# Reshaping a minibinder against an archaeal ribonuclease HI family protein

Our target was a ribonuclease HI family protein from a Nitrososphaeria archaeon. Its site combined an exposed strand edge with a neighbouring helix.

Target sequence: MQTNHGTQELSEVEIYVDGASRGNPGPAGIGVVLKFDSKTICFKKFIGNKTNNEAEYLALLEGLKLAIGINAKKVKVFSDSELIIKQLKGEFSVKETRLSKLYSKVKELERLLNIEYFYIPRESNKLADELANEAIDEGR

Starting binder, 65 residues: QDEIIVVDGNEDLIELLEIFQEYYAEQIRRRLLAGGDDDEDEEEVEEMKEAFKKNMKIFIKLWNQ

In silico complex, binder last:
């Protein structure tokens, strides 16, 4: 029943998130692209040694923190990680202990925000991927 | 005219706070220009200010984690 409104006038924001790791685990970075009004914040952060899935969750966590910072009410989250999207939608369980902690932190932030999760192909997430890799390159 | 700002999450807390505060001020300014001077408009602006203040405290707390 949800209609797709590309330009809603309510305080709705879009965030594109990506985590990258040079090894599993290895030096890792995250990228977040936050789009609101006529502005775009490109956020990058070196996060030390992490697995790829840890980086994906951390990218989401940082994106949601930014959404709180701009007083967003509704957030559309875009990720190229099918695993975390299905876990967050309740379609897959989270059995790994390290991921369960991060999942719980995301669920805590969901109480402050109205979040919709979308899986997108990697080709549609290039800027977030570039930011994550820049963070690794600059953080090392 | 899209505005693009690049931020390093390990170094740029102050820059992020300045971005958020400028955005909050712009939202308040837009509301005042669109509405008027009546009591309902002033109350709504005060509610916006309180929400922005609350969210900023939450953001700073999360940043330190």
């Amino acid at each position: 029943m949800q209609t797709n409104h590309g330009t809603q006038e309510l305080s709705e924001v879009e965030i594109y998130v990506d985590g990258a790791s040079r090894g599993n685990p290895g030096p890792a970075g995250i990228g977040v692209v936050l789009k609101f009004d006529s502005k775009t914040i490109c956020f990058k952060k070196f996060i030390g040694n992490k697995t790829n899935n840890e980086a994906e969750y951390l990218a989401l966590l940082e994106g949601l923190k930014l959404a709180i910072g701009i007083n967003a009410k509704k957030v559309k989250v875009f990720s190229d990680s099918e695993l975390i999207i299905k876990q967050l939608k309740g379609e897959f369980s989270v059995k790994e202990t390290r991921l369960s902690k991060l999942y719980s932190k995301v669920k805590e932030l969901e109480r402050l925000l109205n979040i919709e999760y979308f899986y997108i192909p990697r080709e549609s997430n290039k800027l977030a991927d570039e930011l994550a890799n820049e963070a690794i390159d600059e953080g090392r | 005219q899209d505005e693009i700002i690049v931020v390093d999450g390990n170094e740029d807390l102050i820059e992020l706070l300045e971005i958020f505060q400028e955005y909050y001020a712009e939202q308040i300014r837009r509301r005042l220009l669109a509405g008027g001077d009546d009591d309902e408009d002033e109350e709504e602006v005060e509610e916006m200010k309180e929400a922005f203040k609350k969210n900023m405290k939450i953001f700073i707390k999360l940043w330190n984690q």

The binder's strand initially paired with the target backbone from S38 to K44, while its two helices covered target F36, F43 and the stretch from K65 to N71. Every structure and binding verdict here was computed, not measured.

Each round made replacements in the baseline, the best design so far, and only improvements were carried forward. I'll mark target residues as such; all others are the binder's.

## Round 1: E3A, I4L, V6I, D8E

With E3A, I4L, V6I and D8E, predicted binding went down. On the strand, A3 gave up a salt bridge to target K39 and a backbone hydrogen bond to target S38. L4 packed more closely and E8 paired with target K44, but N10 lost its hold on target K45 and F46.

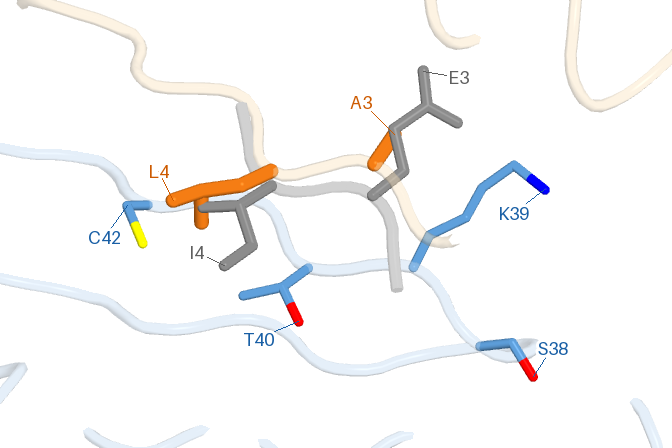
E3A and I4L by target S38, K39, T40 and C42, with old side chains gray, new ones orange and the target blue. Dashes in these pictures mark polar contacts in a single prediction; a bond that most other predictions lack is treated as absent in the text.

## Round 2: V7T, F52M

According to the prediction, V7T and F52M made the binder worse at holding the target. In the loop, T7 kept its backbone bonds and touched target F43, which L16 released. On the second helix, M52 only grazed target N71, where phenylalanine had packed.

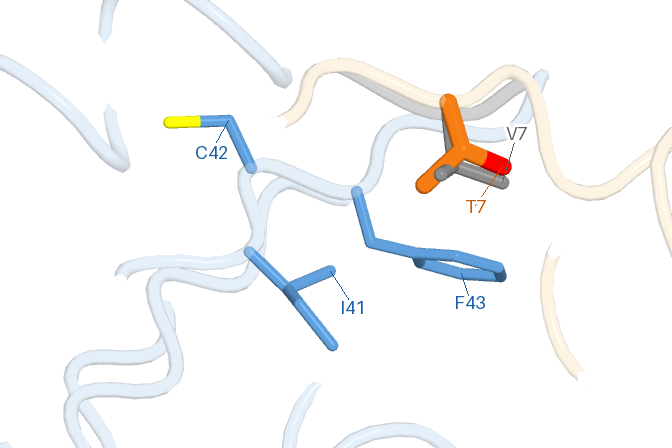
V7T beside target I41, C42 and F43.

## Round 3: F59I, L62W

In the model, F59I and L62W appeared neutral. On the second helix, the smaller I59 lost target L66, while the bulkier W62 reached target I68. Gains and losses may have cancelled.

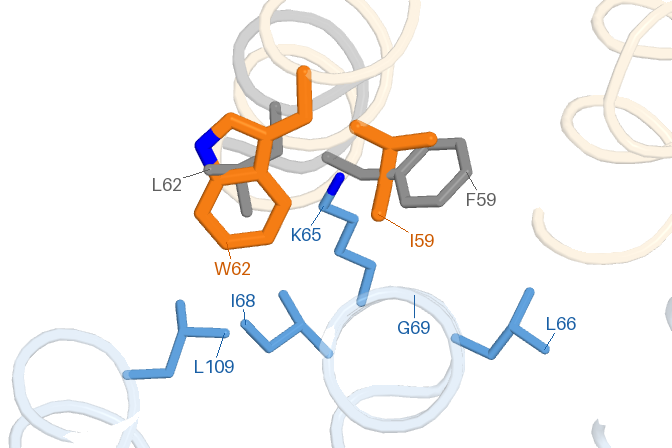
L62W and F59I near target K65, L66, I68 and L109.

## Round 4: I4E, N10F, I58Y, F59K

For I4E, N10F, I58Y and F59K, the direction of predicted binding was steeply downward. No reliable pose emerged. F59 had covered target K65, L66 and G69, so lysine there might have buried a charge beside a like charge, though nothing isolated that replacement.

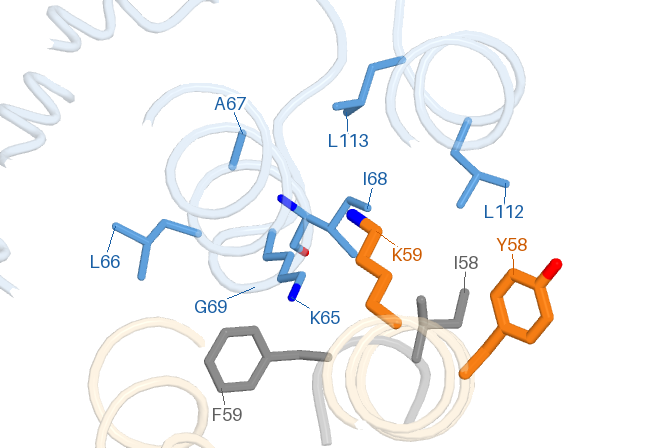
F59K and I58Y, laid onto the earlier pose, near target K65, L66 and I68.

## Round 5: I4V, D8F, E26D, A51Q

The computed call for I4V, D8F, E26D and A51Q was a loss. Loop residue F8 found target I41, but both E3 and the shortened D26 lost their salt bridges to target K39. D26, on the first helix, also sat near target D37, plausibly repelling it.

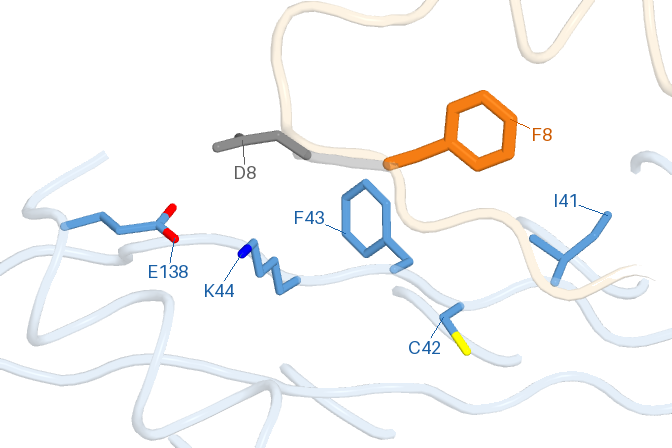
D8F near target I41, C42, K44 and E138.

## Round 6: V7Y, L16I

It seemed that V7Y and L16I left predicted affinity lower. The Y7 ring lay against target I41 and F43, but I16, on the first helix, no longer reached target L66. E3 also lost its backbone pairing and salt bridge, perhaps outweighing the added packing.

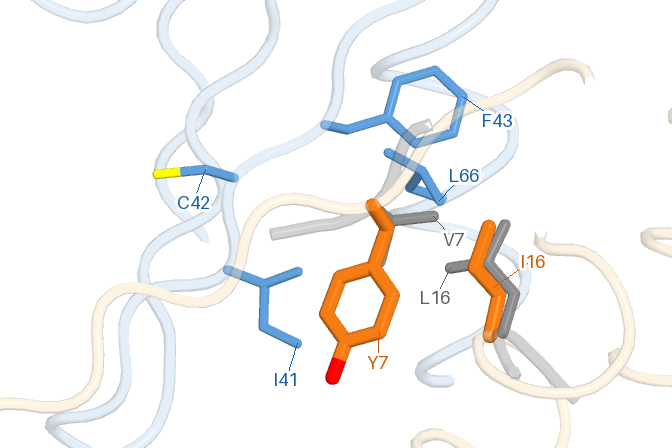
V7Y and L16I beside target I41, F43 and L66.

## Round 7: D8M, E26D

With D8M and E26D, modelled binding fell. Methionine removed a negative charge near target E138 and rested on target K44. However, D26 again failed to bridge to target K39, suggesting that reach mattered, and N10 lost its contacts.

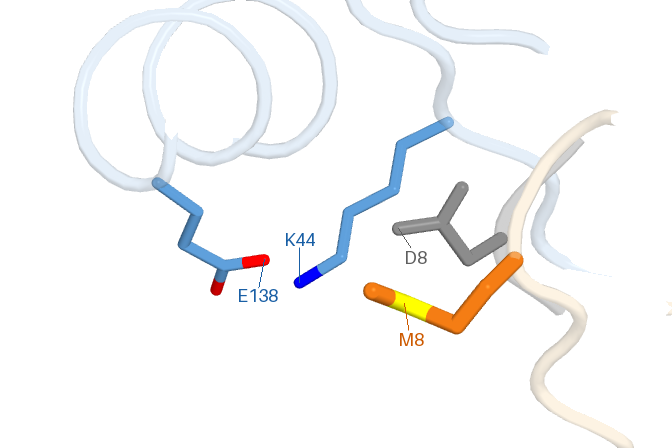
D8M near target K44 and E138.

## Round 8: Y23M, Q27R

The prediction was that Y23M and Q27R loosened the binder's hold. On the first helix, R27 formed a salt bridge with target D37 while R30 lost its own, apparently just an exchange. M23 retained target F36 and I70, but Y24 let go of target G69 and I70.

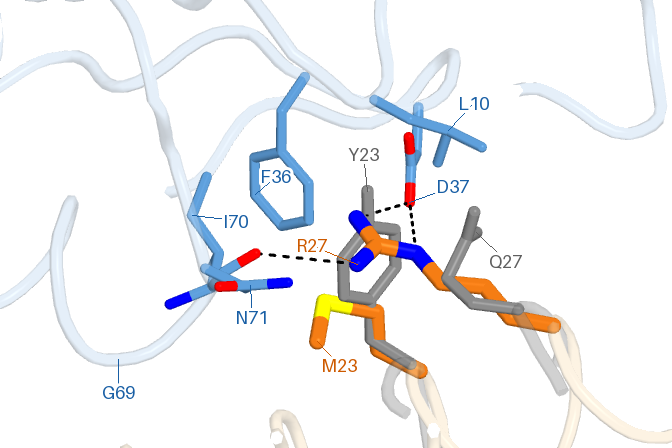
Y23M and Q27R near target F36, D37 and I70.

## Round 9: R30K, F52M

As computed, R30K and F52M appeared to boost binding, and this became the baseline. Like their predecessors, K30 bridged to target D37 and M52 leaned on target N71, so the contacts did not explain the gain. Recall that F52M had fared worse alongside V7T.

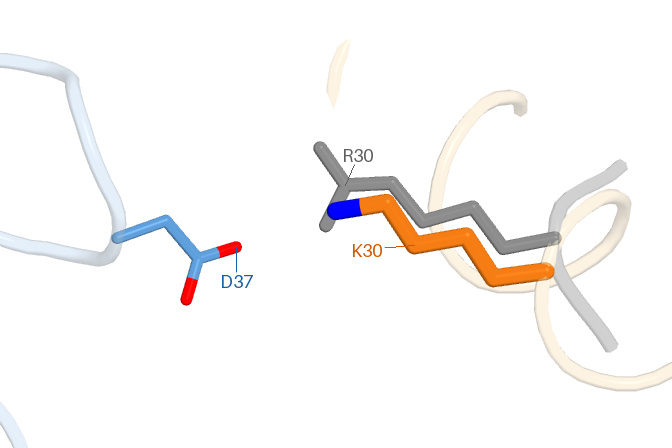
R30K beside target D37.

## Round 10: V7E, M48V

For V7E and M48V, predicted binding headed sharply downward. E7 lost the backbone bonds to target C42 and K44 and approached target E138, a likely repulsion. The pose shifted and the strand paired differently. Position 48 had no lasting target contact before or after.

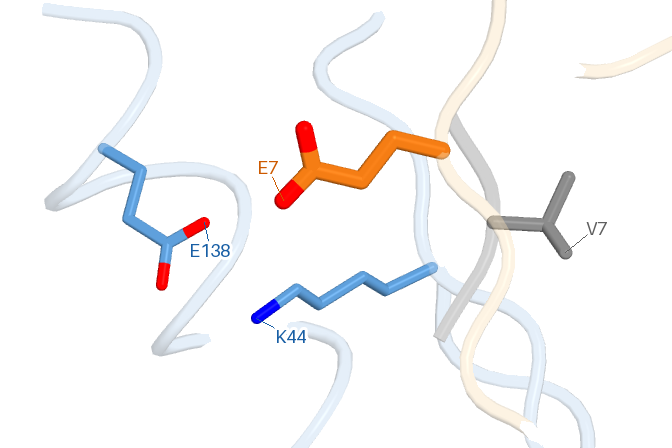
V7E near target K44 and E138, with the old binder laid onto the new pose.

## Round 11: N55G, L62E

The predicted verdict on N55G and L62E was a loss. Glycine surrendered packing on target I68 and a hydrogen bond to target N71, and may have loosened the second helix. E62 traded hydrophobic contact with target L109 for a salt bridge to target K105.

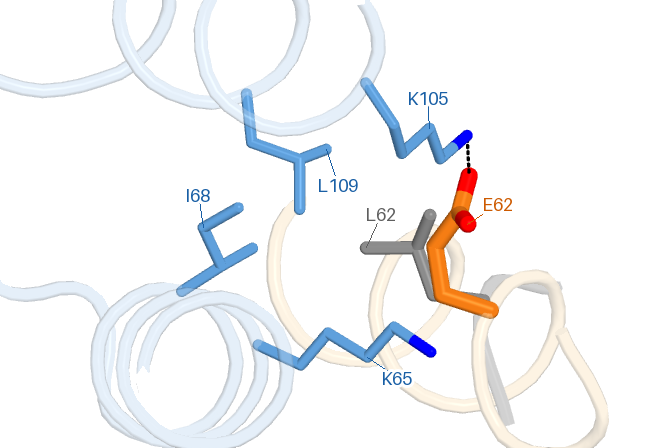
L62E near target K65, K105 and L109.

## Round 12: Y24A, E44D, E47Q, M48F

Y24A, E44D, E47Q and M48F seemed to leave expected affinity far lower. Alanine removed tyrosine's hydrogen bond to target G69 and its packing on target I70, while the shorter D44 scarcely reached target H5. Positions 47 and 48 offered little contact. We could not blame any single replacement.

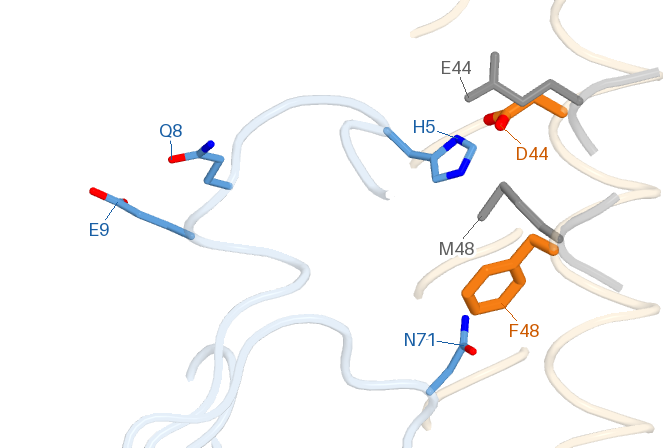
E44D and M48F near target H5 and N71.

## Round 13: E3D, V7T, N10Y, E44D

With E3D, V7T, N10Y and E44D, computed binding dropped. Positions 3, 5 and 7 lost their backbone pairing, while I4 and V6 bonded to target C42 instead. Neither Y10 nor D44 stayed in touch with the target.

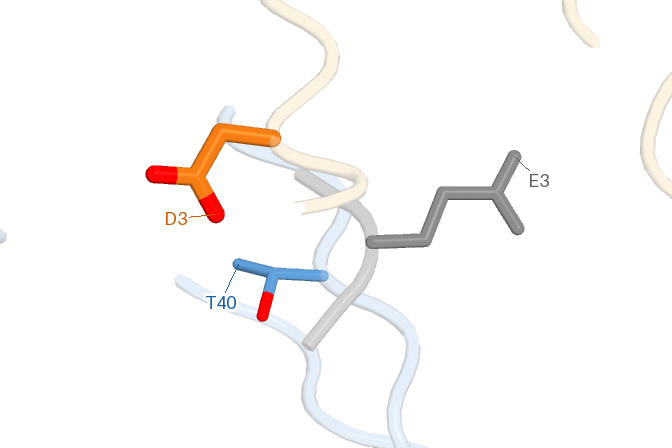
E3D beside target T40, with the old binder laid onto the new pose.

## Round 14: V7S, I58L

According to the prediction, V7S and I58L made the binder better at holding the target, and both joined the baseline. S7 hydrogen-bonded to the backbone of target K44, and the strand changed register, with I4 and V6 now pairing along target T40, C42 and K44. A small polar residue may have suited that arrangement. L58 kept target I68 but lost target L112.

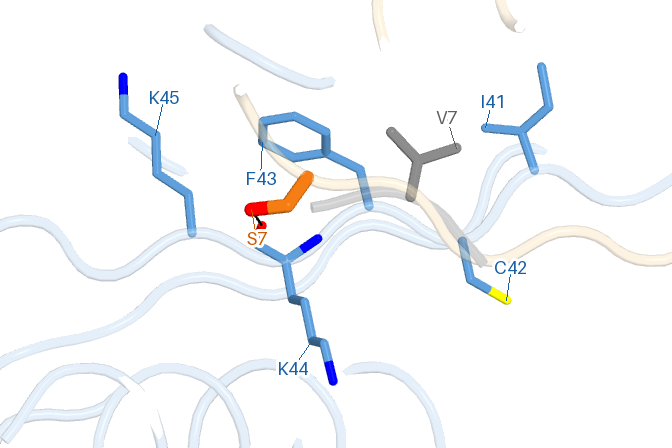
V7S beside target I41 through K45.

## Round 15: E3Y, L16Y, I19F, Q27R

In the model, E3Y, L16Y, I19F and Q27R appeared to compromise binding severely. The binder could not be placed with confidence. L16 had nestled against target I41 and L66, with I19 nearby, so larger rings may have crowded that patch.

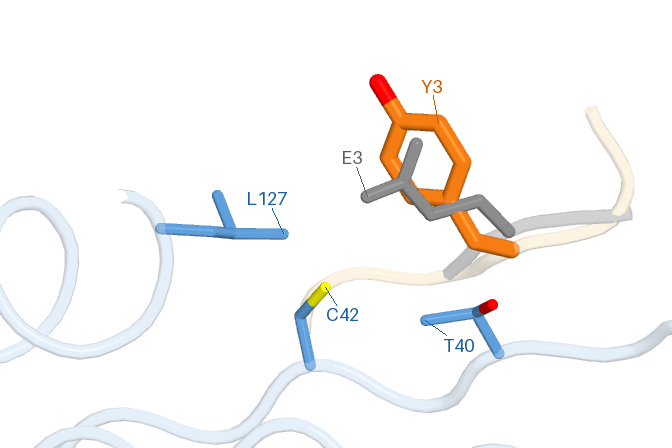
E3Y near target T40, C42 and L127.

## Round 16: Q1K, Y23F, Y24F, F59W

For Q1K, Y23F, Y24F and F59W, the predicted direction was far downward, and no trustworthy pose remained. Y23 and Y24 had hydrogen-bonded to the backbone of target L10 and G69, which phenylalanine side chains cannot do. Tryptophan may also have been too large against target G69, but the cause stayed unresolved.

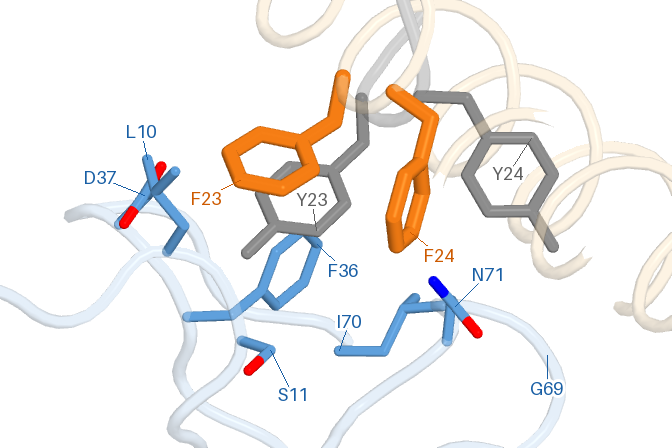
Y24F and Y23F, laid onto the earlier pose, near target L10, F36, G69 and I70.

## Round 17: I4Y, V6L, Y24N, E42K

The computed call for I4Y, V6L, Y24N and E42K was a gain, and all were kept. Y4 and L6 preserved the strand pairing, while S7 gained packing on target K44 and I19 on target F36. N24 largely withdrew from the target, so tyrosine there was not indispensable, and K42 made no stable contact. No replacement could be credited alone.

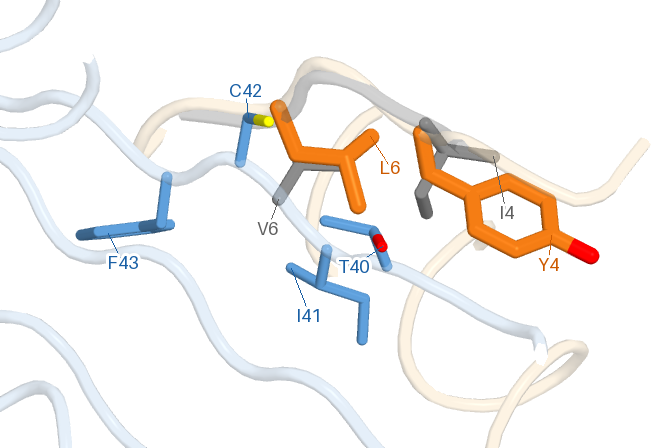
V6L and I4Y along target T40 through F43.

## The resulting design

The best design carried I4Y, V6L, V7S, Y24N, R30K, E42K, F52M and I58L. It was predicted to bind far better than the start, with a confidently modelled interface.

Final sequence: QDEYILSDGNEDLIELLEIFQEYNAEQIRKRLLAGGDDDEDKEEVEEMKEAMKKNMKLFIKLWNQ

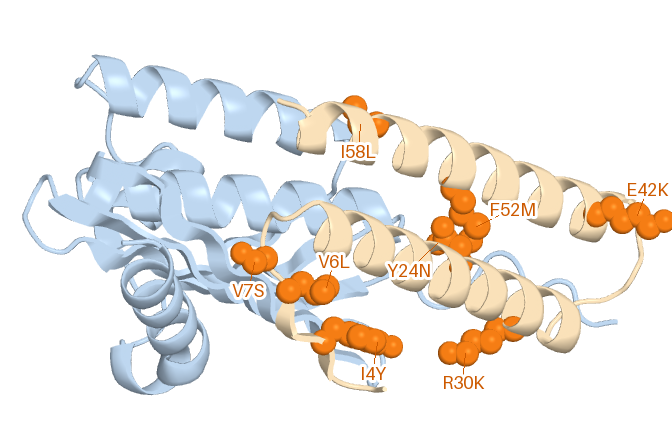
The final complex, with the target pale blue, the binder pale orange and replaced side chains as orange spheres.

## What this target wanted

So what should you take away? Because replacements came in groups, these lessons are inferences. The predictions favored a strand paired with target T40, C42 and K44, with tyrosine at binder position 4, leucine at 6 and a small polar serine at 7.

They also favored hydrophobic cover: L16 on target I41 and L66, I19 and Y23 on target F36, F20 and F59 around target G69, and L58 on target I68, with L62 against target K65. Polar partners completed the interface, with E26 reaching target K39, Q27 and K30 meeting target D37, and N55 bonding to target N71.

The predictions disfavored combinations that put an acid at 7, shortened E26, introduced charge at 59 or 62, or placed large rings at 16 and 19. New salt bridges repeatedly failed to improve predicted binding when existing packing or hydrogen bonds were lost along the way.